A single glutamate stood out in the middle of this site, surrounded by arginines, lysines and hydrophobic side chains. It belonged to the target, a bacterial HEPN domain-containing protein, and faced an 82-residue helical minibinder. Every structure and effect described here was predicted, and no binding measurements were involved.

Target sequence: MNLLTLEWVEKAEGDLVTARREYHARKSPNYDAVCFHTQQAAEKYLKAFLQERGNPIPRVHSLIELLAIISNHDASFMLIQADLNLMEGYGVQFRYPGFSADKAEAKAALLAAERVCSFVRVKLNL

Starting binder: DSDDNAMTPFEYLEFMYKYLKHQKAIMVDYLEELEEEAEEGDDGDEDDYEEDKKDLEYQIDELDDQLKDVKEQLKKQEKKKQ

Folding the sequences together gives this model.
């Protein structure tokens, strides 16, 4: 396994752990933060896959753009397209007044991230 | 199609089995956490709890069905190799 790949995975796991902790917080959970960190975890796992393949790591934050790049090499990634669509834009969307995630949106985002991150871990033999 | 990253049918089934098993474990952990929160008397809408529980149970049932199907197809592939 490429050492840079493991660094991408470690940072992605940090985001996933943060999202889990915030979702399960006993008092005043920040569901915007849950959604943000789920998108970050997914993005970093997709970049970890590209790193392990030896592909250039694009300077993009769109999960759908990353999926398009990756699916040219491994079409089975289309299996997680719906999960990636769900989280698309969560890196920025809830930064603005009038856009707040509720518990249901945070739960859906967290479960989507679990599916995406698990998918990539199996691809990387982790 | 001759992509070096293309999976054989057997490799695809093994991947799916590992992936689905891992997802089931995660969904079970979330269901367990949900039930623990309810037992501790945490504030929560009773309708939200029931809806969350039903959703997780449905996902676990779907994963079990998919695991059963993949497991059966893996057995067919092993018989072909023997």
């Amino acid at each position: 396994m490429n050492l840079l790949t493991l660094e991408w995975v470690e940072k992605a796991e940090g985001d996933l752990v943060t999202a889990r902790r915030e979702y399960h917080a006993r008092k005043s959970p920040n569901y915007d933060a849950v959604c943000f960190h789920t998108q970050q975890a997914a993005e970093k796992y997709l970049k970890a896959f590209l790193q392990e393949r030896g592909n250039p790591i694009p300077r993009v934050h769109s999960l759908i753009e990353l999926l398009a790049i990756i699916s040219n090499h491994d079409a089975s990634f289309m299996l997680i397209q719906a999960d990636l669509n769900l989280m698309e834009g969560y890196g920025v969307q809830f930064r603005y007044p009038g856009f707040s995630a509720d518990k249901a949106e945070a739960k859906a985002a967290l479960l989507a991230a679990e599916r995406v991150c698990s998918f990539v871990r199996v691809k990387l033999n982790l | 199609d001759s992509d070096d990253n293309a999976m054989t049918p057997f490799e695809y089934l093994e991947f799916m089995y590992k992936y689905l098993k891992h997802q089931k474990a995660i969904m079970v952990d979330y269901l367990e956490e949900l039930e623990e929160e309810a037992e501790e008397g945490d504030d929560g809408d009773e309708d939200d709890y029931e809806e969350d529980k039903k959703d997780l149970e449905y996902q676990i049932d779907e994963l079990d069905d998919q695991l059963k199907d993949v497991k059966e197809q893996l057995k067919k592939q092993e018989k072909k190799k023997q």

At the start, the binder's first helix lay across that glutamate, Glu114. It ran from the target's Phe119 and Val122 at one end to His24 and Arg26 at the other, while aspartates on the second helix paired with the target's Lys107. Each variant was made from, and compared with, the best design so far, called the incumbent.

## Variant 1: Tyr30Leu

Tyr30Leu scored below the starting design. The tyrosine, on the binder's first helix, had rested against the target's His24, Leu110 and Leu111 and hydrogen-bonded to Glu114. Leucine has neither a broad ring nor a hydroxyl, which may have mattered, but no reliable pose emerged to show its contacts.

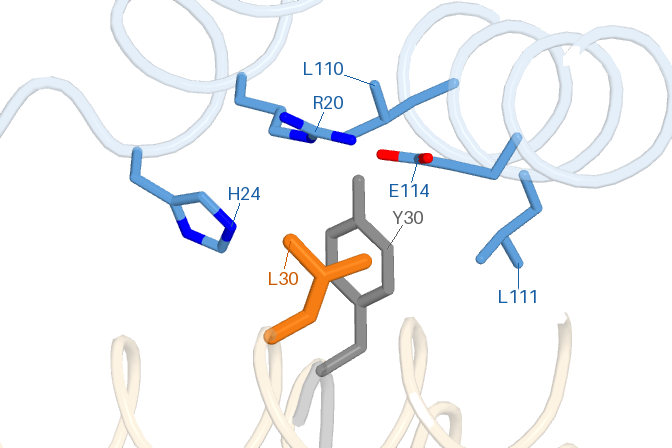
Tyr30Leu near the target's His24, Leu110, Leu111 and Glu114, with the old side chain gray, the new one orange and target residues blue. Throughout, dashed lines are the polar contacts of just the one model drawn; the text counts only contacts that most of the models share.

## Variant 2: Tyr19Trp

Tyr19Trp brought a large predicted gain and became the incumbent. On the first helix, tyrosine had touched the target's Ser118 and Phe119. Tryptophan kept those partners, reached Leu79, Ile80 and Arg115, and hydrogen-bonded to the Arg115 backbone. The larger indole probably covered this hydrophobic patch more fully while placing its NH near an acceptor.

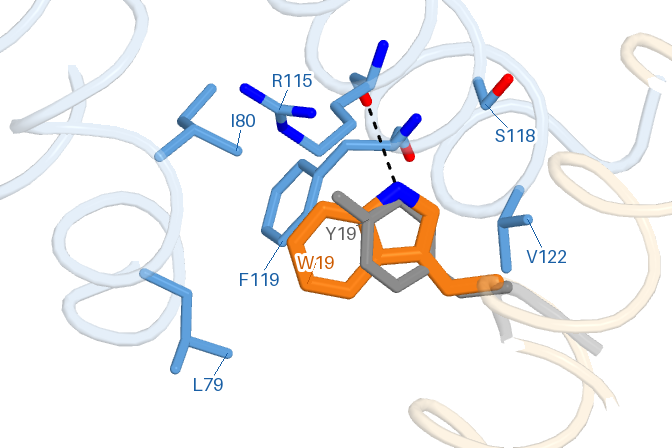
Tyr19Trp among the target's Leu79, Ile80, Arg115, Ser118 and Phe119.

## Variant 3: Tyr30Trp

With Tyr30Trp, the modelled interface was about as good as before, and the incumbent stayed. Tryptophan gave up tyrosine's hydrogen bonds to the target's Arg20 and Glu114 and lay against Tyr23, Leu110 and Leu111. Broad aromatic packing could apparently make up for those bonds.

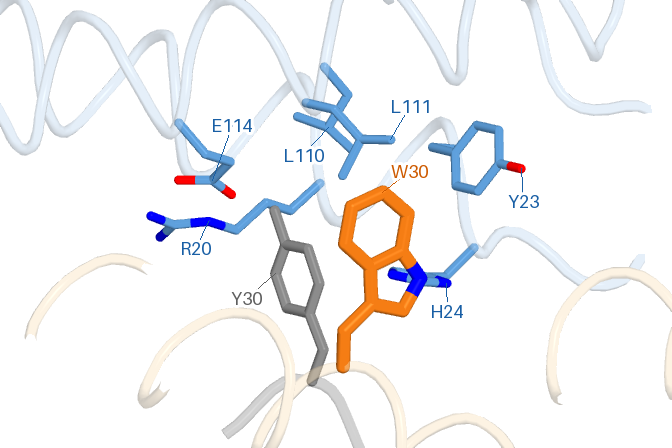
Tyr30Trp beside the target's Arg20, Tyr23, Leu110, Leu111 and Glu114.

## Variant 4: His22Asn/Val28Ile

The modelled interface improved with His22Asn/Val28Ile, and both changes were carried forward. Histidine had leaned on the target's Val122, whereas asparagine only grazed Ser118 and Val122. Position 28, also on the first helix, had no lasting target contact in either form. These contacts did not explain the gain, and neither change could be credited alone.

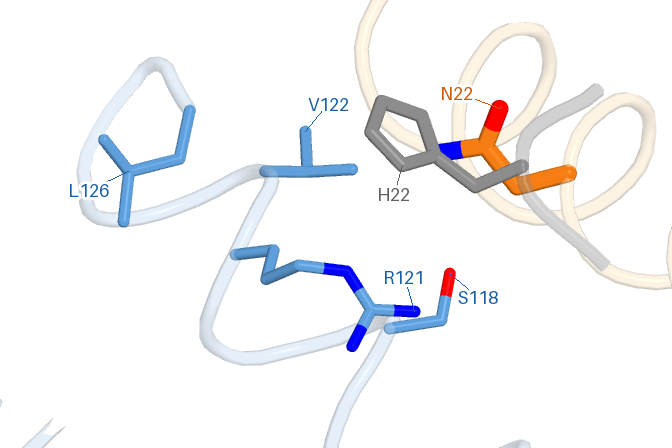
His22Asn near the target's Ser118, Arg121 and Val122.

## Variant 5: Glu33Met

Glu33Met was predicted to diminish binding and was dropped. Both side chains lay against the target's His24 from the first helix, and the binder's Met16 picked up a contact with Leu79. Losing a negative charge near a basic surface may have cost something, but the contacts showed no clear cause.

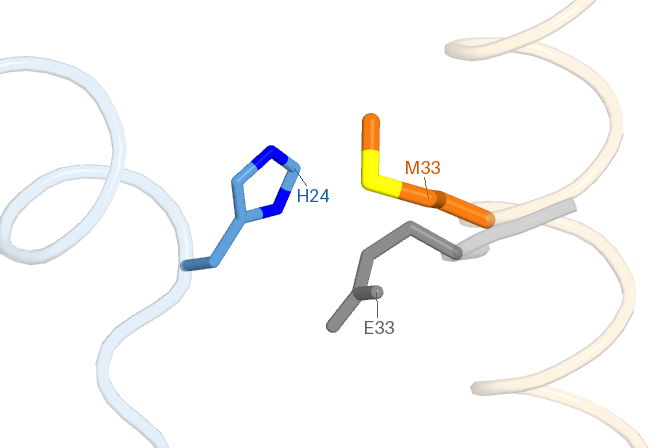
Glu33Met beside the target's His24.

## Variant 6: Gln23Met/Glu37Asp

Gln23Met/Glu37Asp scored above the incumbent and replaced it. Methionine kept glutamine's contact with the target's Arg115 and added Glu114, plausibly lying along the nonpolar stems of their side chains. Farther down the first helix, a glutamate that had only brushed His24 gave way to an aspartate forming a salt bridge with Arg26. Either change, or both, could have helped.

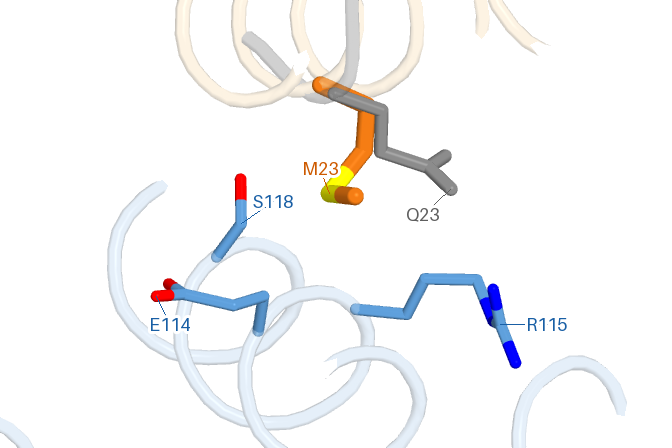
Gln23Met next to the target's Glu114 and Arg115.

## Variant 7: Asn22Glu/Tyr30Lys

A predicted loss followed Asn22Glu/Tyr30Lys, so neither change was kept. Glu22 formed a salt bridge with the target's Arg121, and Lys30 formed one with Glu114. However, lysine also sat close to the like-charged Arg20 and lacked tyrosine's packing on His24, Leu110 and Leu111. The new charge pairs seemed insufficient to offset those costs, though the two changes were not separated.

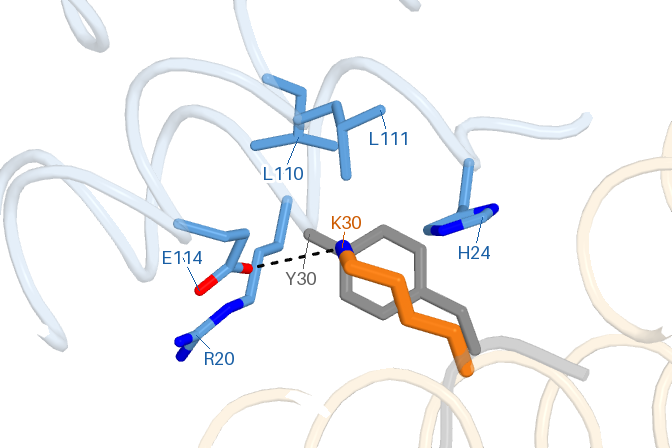
Tyr30Lys among the target's Arg20, His24, Leu110, Leu111 and Glu114.

## Variant 8: Lys18His/Ile26Lys

Lys18His/Ile26Lys left predicted binding essentially unchanged and was not adopted. Histidine touched the target's Val122 as lysine had. Mid-helix, Lys26 traded isoleucine's contact with Glu114 for a salt bridge to Glu13, at the price of approaching the positive Arg121. The binder shifted, gaining a hydrogen bond from its Asn22 to Ser118 but losing some packing on Leu110, Leu111 and Glu114. Gains and losses may have cancelled.

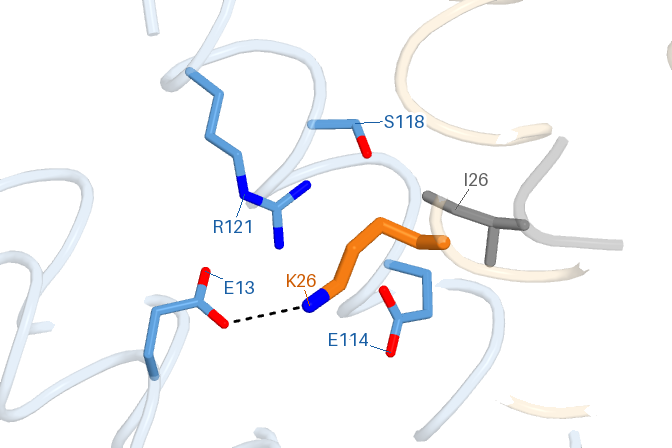
Ile26Lys near the target's Glu13, Glu114 and Arg121.

## Variant 9: Tyr30Leu

When Tyr30Leu was made on the current incumbent, the modelled interface deteriorated sharply, and tyrosine stayed. Leucine made only glancing contact with the target's His24 and Leu111, and none with Leu110 or Glu114. Since tryptophan had been tolerated, the likely need here was a large, flat ring more than hydrophobicity alone.

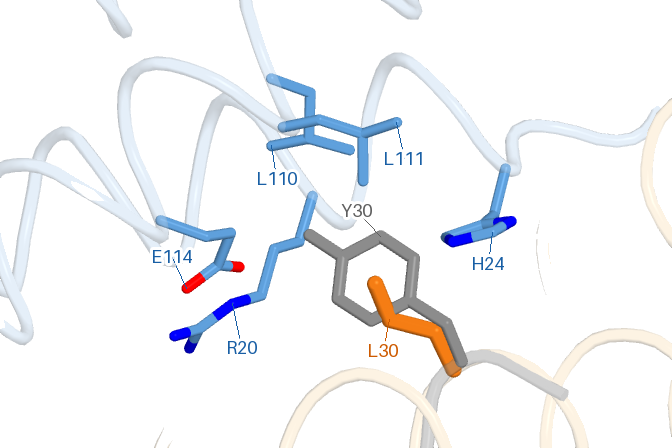
Tyr30Leu with the target's His24, Leu110, Leu111 and Glu114.

## Variant 10: Glu40Tyr

Glu40Tyr scored level with the incumbent and was set aside. At the end of the first helix, glutamate had formed a salt bridge with the target's Arg26, which tyrosine scarcely reached. This peripheral bridge appeared dispensable, perhaps because the binder's Asp37 could pair with the same arginine.

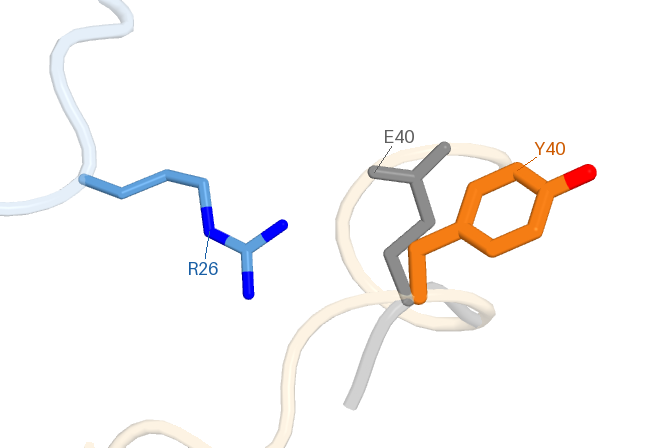
Glu40Tyr beside the target's Arg26.

## Variant 11: Asn5Ala

Neither a gain nor a loss was predicted for Asn5Ala, which was not retained. Asparagine, in the binder's N-terminal loop, had touched the target's His73 and Asp74, while alanine just skimmed His73. These outlying contacts probably contributed little.

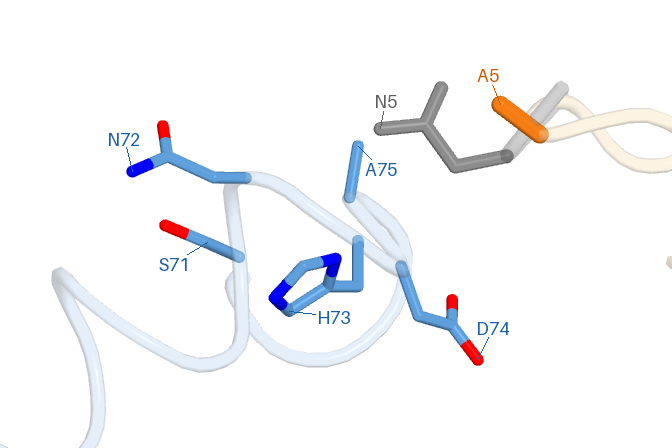
Asn5Ala near the target's His73 and Asp74.

## Variant 12: Phe15Trp/Asp55Asn

Phe15Trp/Asp55Asn scored far below the incumbent and was discarded. Phe15, early in the first helix, had nestled against the target's Phe119, Val122 and Lys123, and Asp55 on the second helix had formed a salt bridge with Lys107. The variant had no dependable pose. A bulkier ring, a lost charge or both might have been responsible.

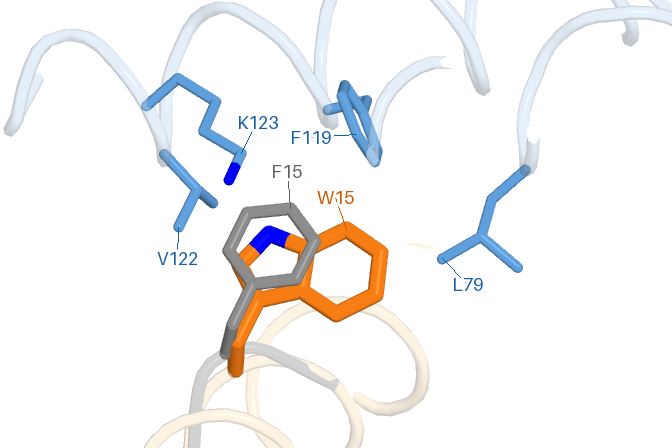
Phe15Trp by the target's Phe119, Val122 and Lys123.

## Variant 13: Ile26Ser

Ile26Ser was predicted to boost binding and became the incumbent. Isoleucine had simply packed against the target's Glu114, whereas serine hydrogen-bonded to both Glu114 and Arg20. The binder moved, and its Asn22 gained hydrogen bonds to Ser118 and Arg121. In exchange, its Tyr30 lost the bond to Glu114, Met23 left Glu114, and Met27 left Leu111. A small hydroxyl side chain probably suited this charged spot and let the helix settle differently.

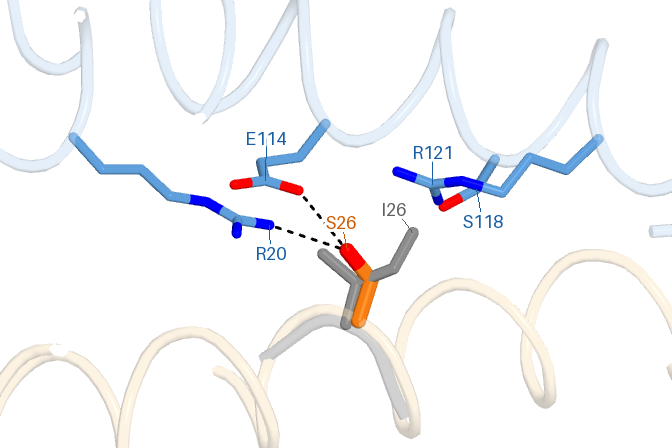
Ile26Ser with the target's Arg20, Glu114, Ser118 and Arg121, the old binder laid onto the new pose.

## Variant 14: Asn22Phe

Asn22Phe caused a large predicted loss and was dropped. Asparagine had by now been hydrogen-bonding to the target's Ser118, Arg121 and the backbone of Leu126. Phenylalanine packed against Ser118, Val122 and Leu126 but could make none of those bonds. In this pose, the position seemed to depend on a well-placed polar group.

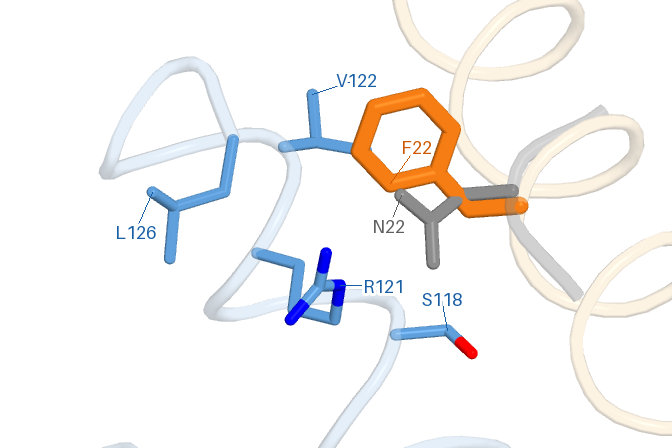
Asn22Phe among the target's Ser118, Arg121, Val122 and Leu126.

## Variant 15: Glu33Met/Glu46Asp

The modelled interface held steady with Glu33Met/Glu46Asp, and the incumbent remained. Methionine replaced a salt bridge to the target's Arg20 with packing against Arg20 and Arg21. Position 46, on the second helix, made no consistent target contact either way. The new packing may have compensated for the lost charge, unlike in variant 5, where methionine had faced His24.

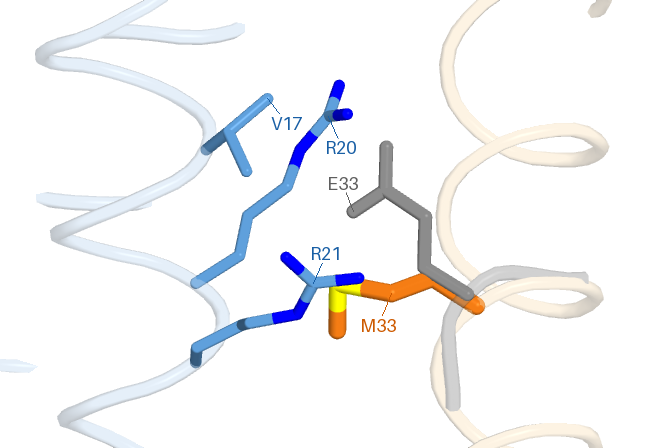
Glu33Met near the target's Arg20 and Arg21.

## Variant 16: Asp43Trp/Glu46Asp

Asp43Trp/Glu46Asp made no real difference to predicted binding and was not kept. Position 43, in the loop between the helices, had no persistent target contact before or after, and Asp46 only grazed the target's Arg26. The binder's Asp52 switched its salt bridge from Arg26 to Lys103. The added ring apparently had nothing to pack against.

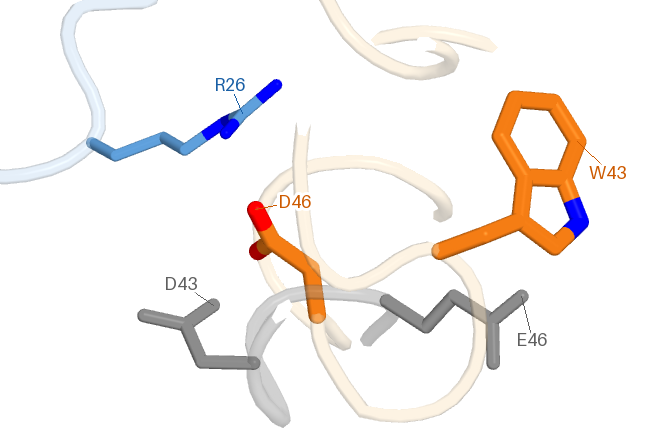
Asp43Trp/Glu46Asp near the target's Arg26, the old binder laid onto the new pose.

## Variant 17: Phe15Arg/Asn22Ser

With Phe15Arg/Asn22Ser the modelled interface deteriorated severely, and both changes were discarded. No trustworthy pose was obtained. Arginine put a positive charge where phenylalanine had met the target's Phe119, Val122 and Lys123. Serine may have been too short to reproduce asparagine's bonds to Ser118, Arg121 and Leu126. The loss could not be assigned to either alone.

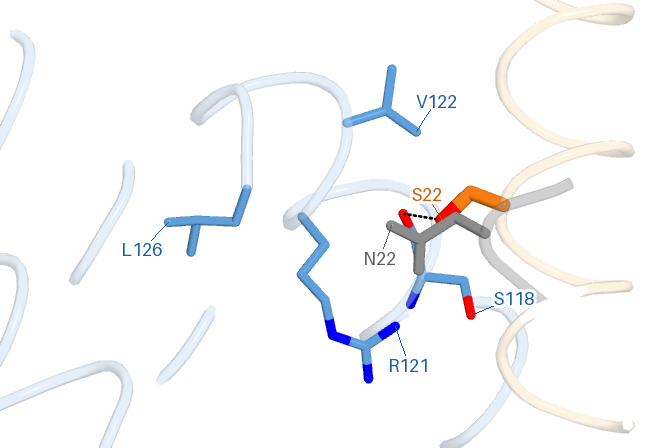
Asn22Ser beside the target's Ser118, Arg121, Val122 and Leu126.

## Variant 18: Asn22Arg/Ser26Thr

Asn22Arg/Ser26Thr was predicted to diminish binding greatly, leaving the incumbent in place. Arg22 kept the bond to the target's Leu126 backbone but lost those to Ser118 and Arg121, whose positive charge it now approached. Thr26 packed on Glu114 without serine's hydrogen bonds. The binder shifted and regained several contacts it had made with Ile26. Repulsion and lost hydrogen bonds were plausible causes, with each change's share unknown.

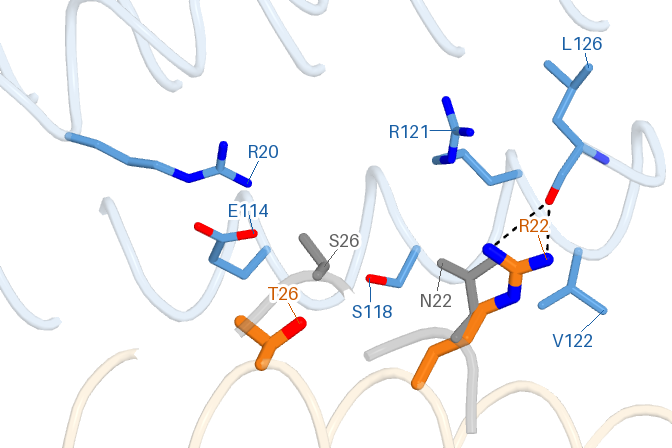
Asn22Arg/Ser26Thr among the target's Arg20, Glu114, Ser118, Arg121 and Leu126.

## The resulting design

The best design was variant 13, carrying Tyr19Trp/His22Asn/Gln23Met/Ile26Ser/Val28Ile/Glu37Asp. It scored far above the start, and its interface was modelled with confidence.

Final binder: DSDDNAMTPFEYLEFMYKWLKNMKASMIDYLEELEEDAEEGDDGDEDDYEEDKKDLEYQIDELDDQLKDVKEQLKKQEKKKQ

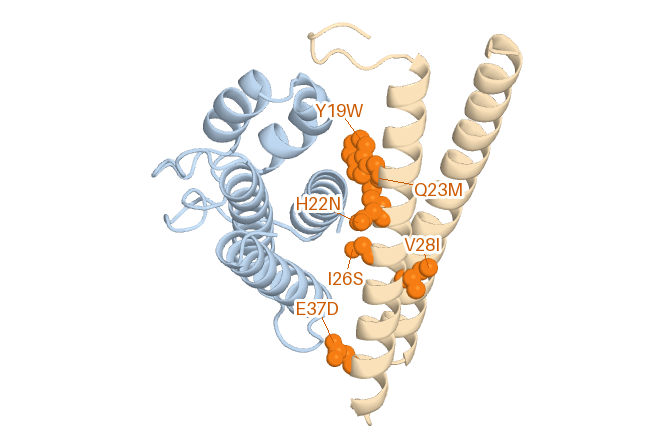
The whole final complex, with the target pale blue, the binder pale orange and side chains that differ from the start as orange spheres.

## What the target wanted

The predictions favored a helix with aromatic side chains at each end of a polar centre. Binder Trp19, the source of the largest gain, covered the target's Leu79, Ile80 and Phe119. Phe15 lay beside it on Phe119 and Val122, and both variants replacing it fared much worse, although each carried a second change. Position 30 called for a large ring, with tyrosine and tryptophan comparable where tested.

In the centre, the models preferred compact hydrogen-bonding residues: Asn22 for the target's Ser118, Arg121 and Leu126 backbone, and Ser26 for Arg20 and Glu114. Met23 supplied packing along Arg115. At the rim, the binder's Glu33, Asp37, Asp52 and Asp55 paired with the target's Arg20, Arg21, Arg26 and Lys107, respectively. Acids suited this basic edge, though individual bridges moved or proved replaceable.

The predictions argued against leucine at position 30 and phenylalanine at position 22. Positive charges beside the target's Arg20 or Arg121 never accompanied a gain, and changes at binder positions 5, 40, 43 and 46 offered no predicted benefit.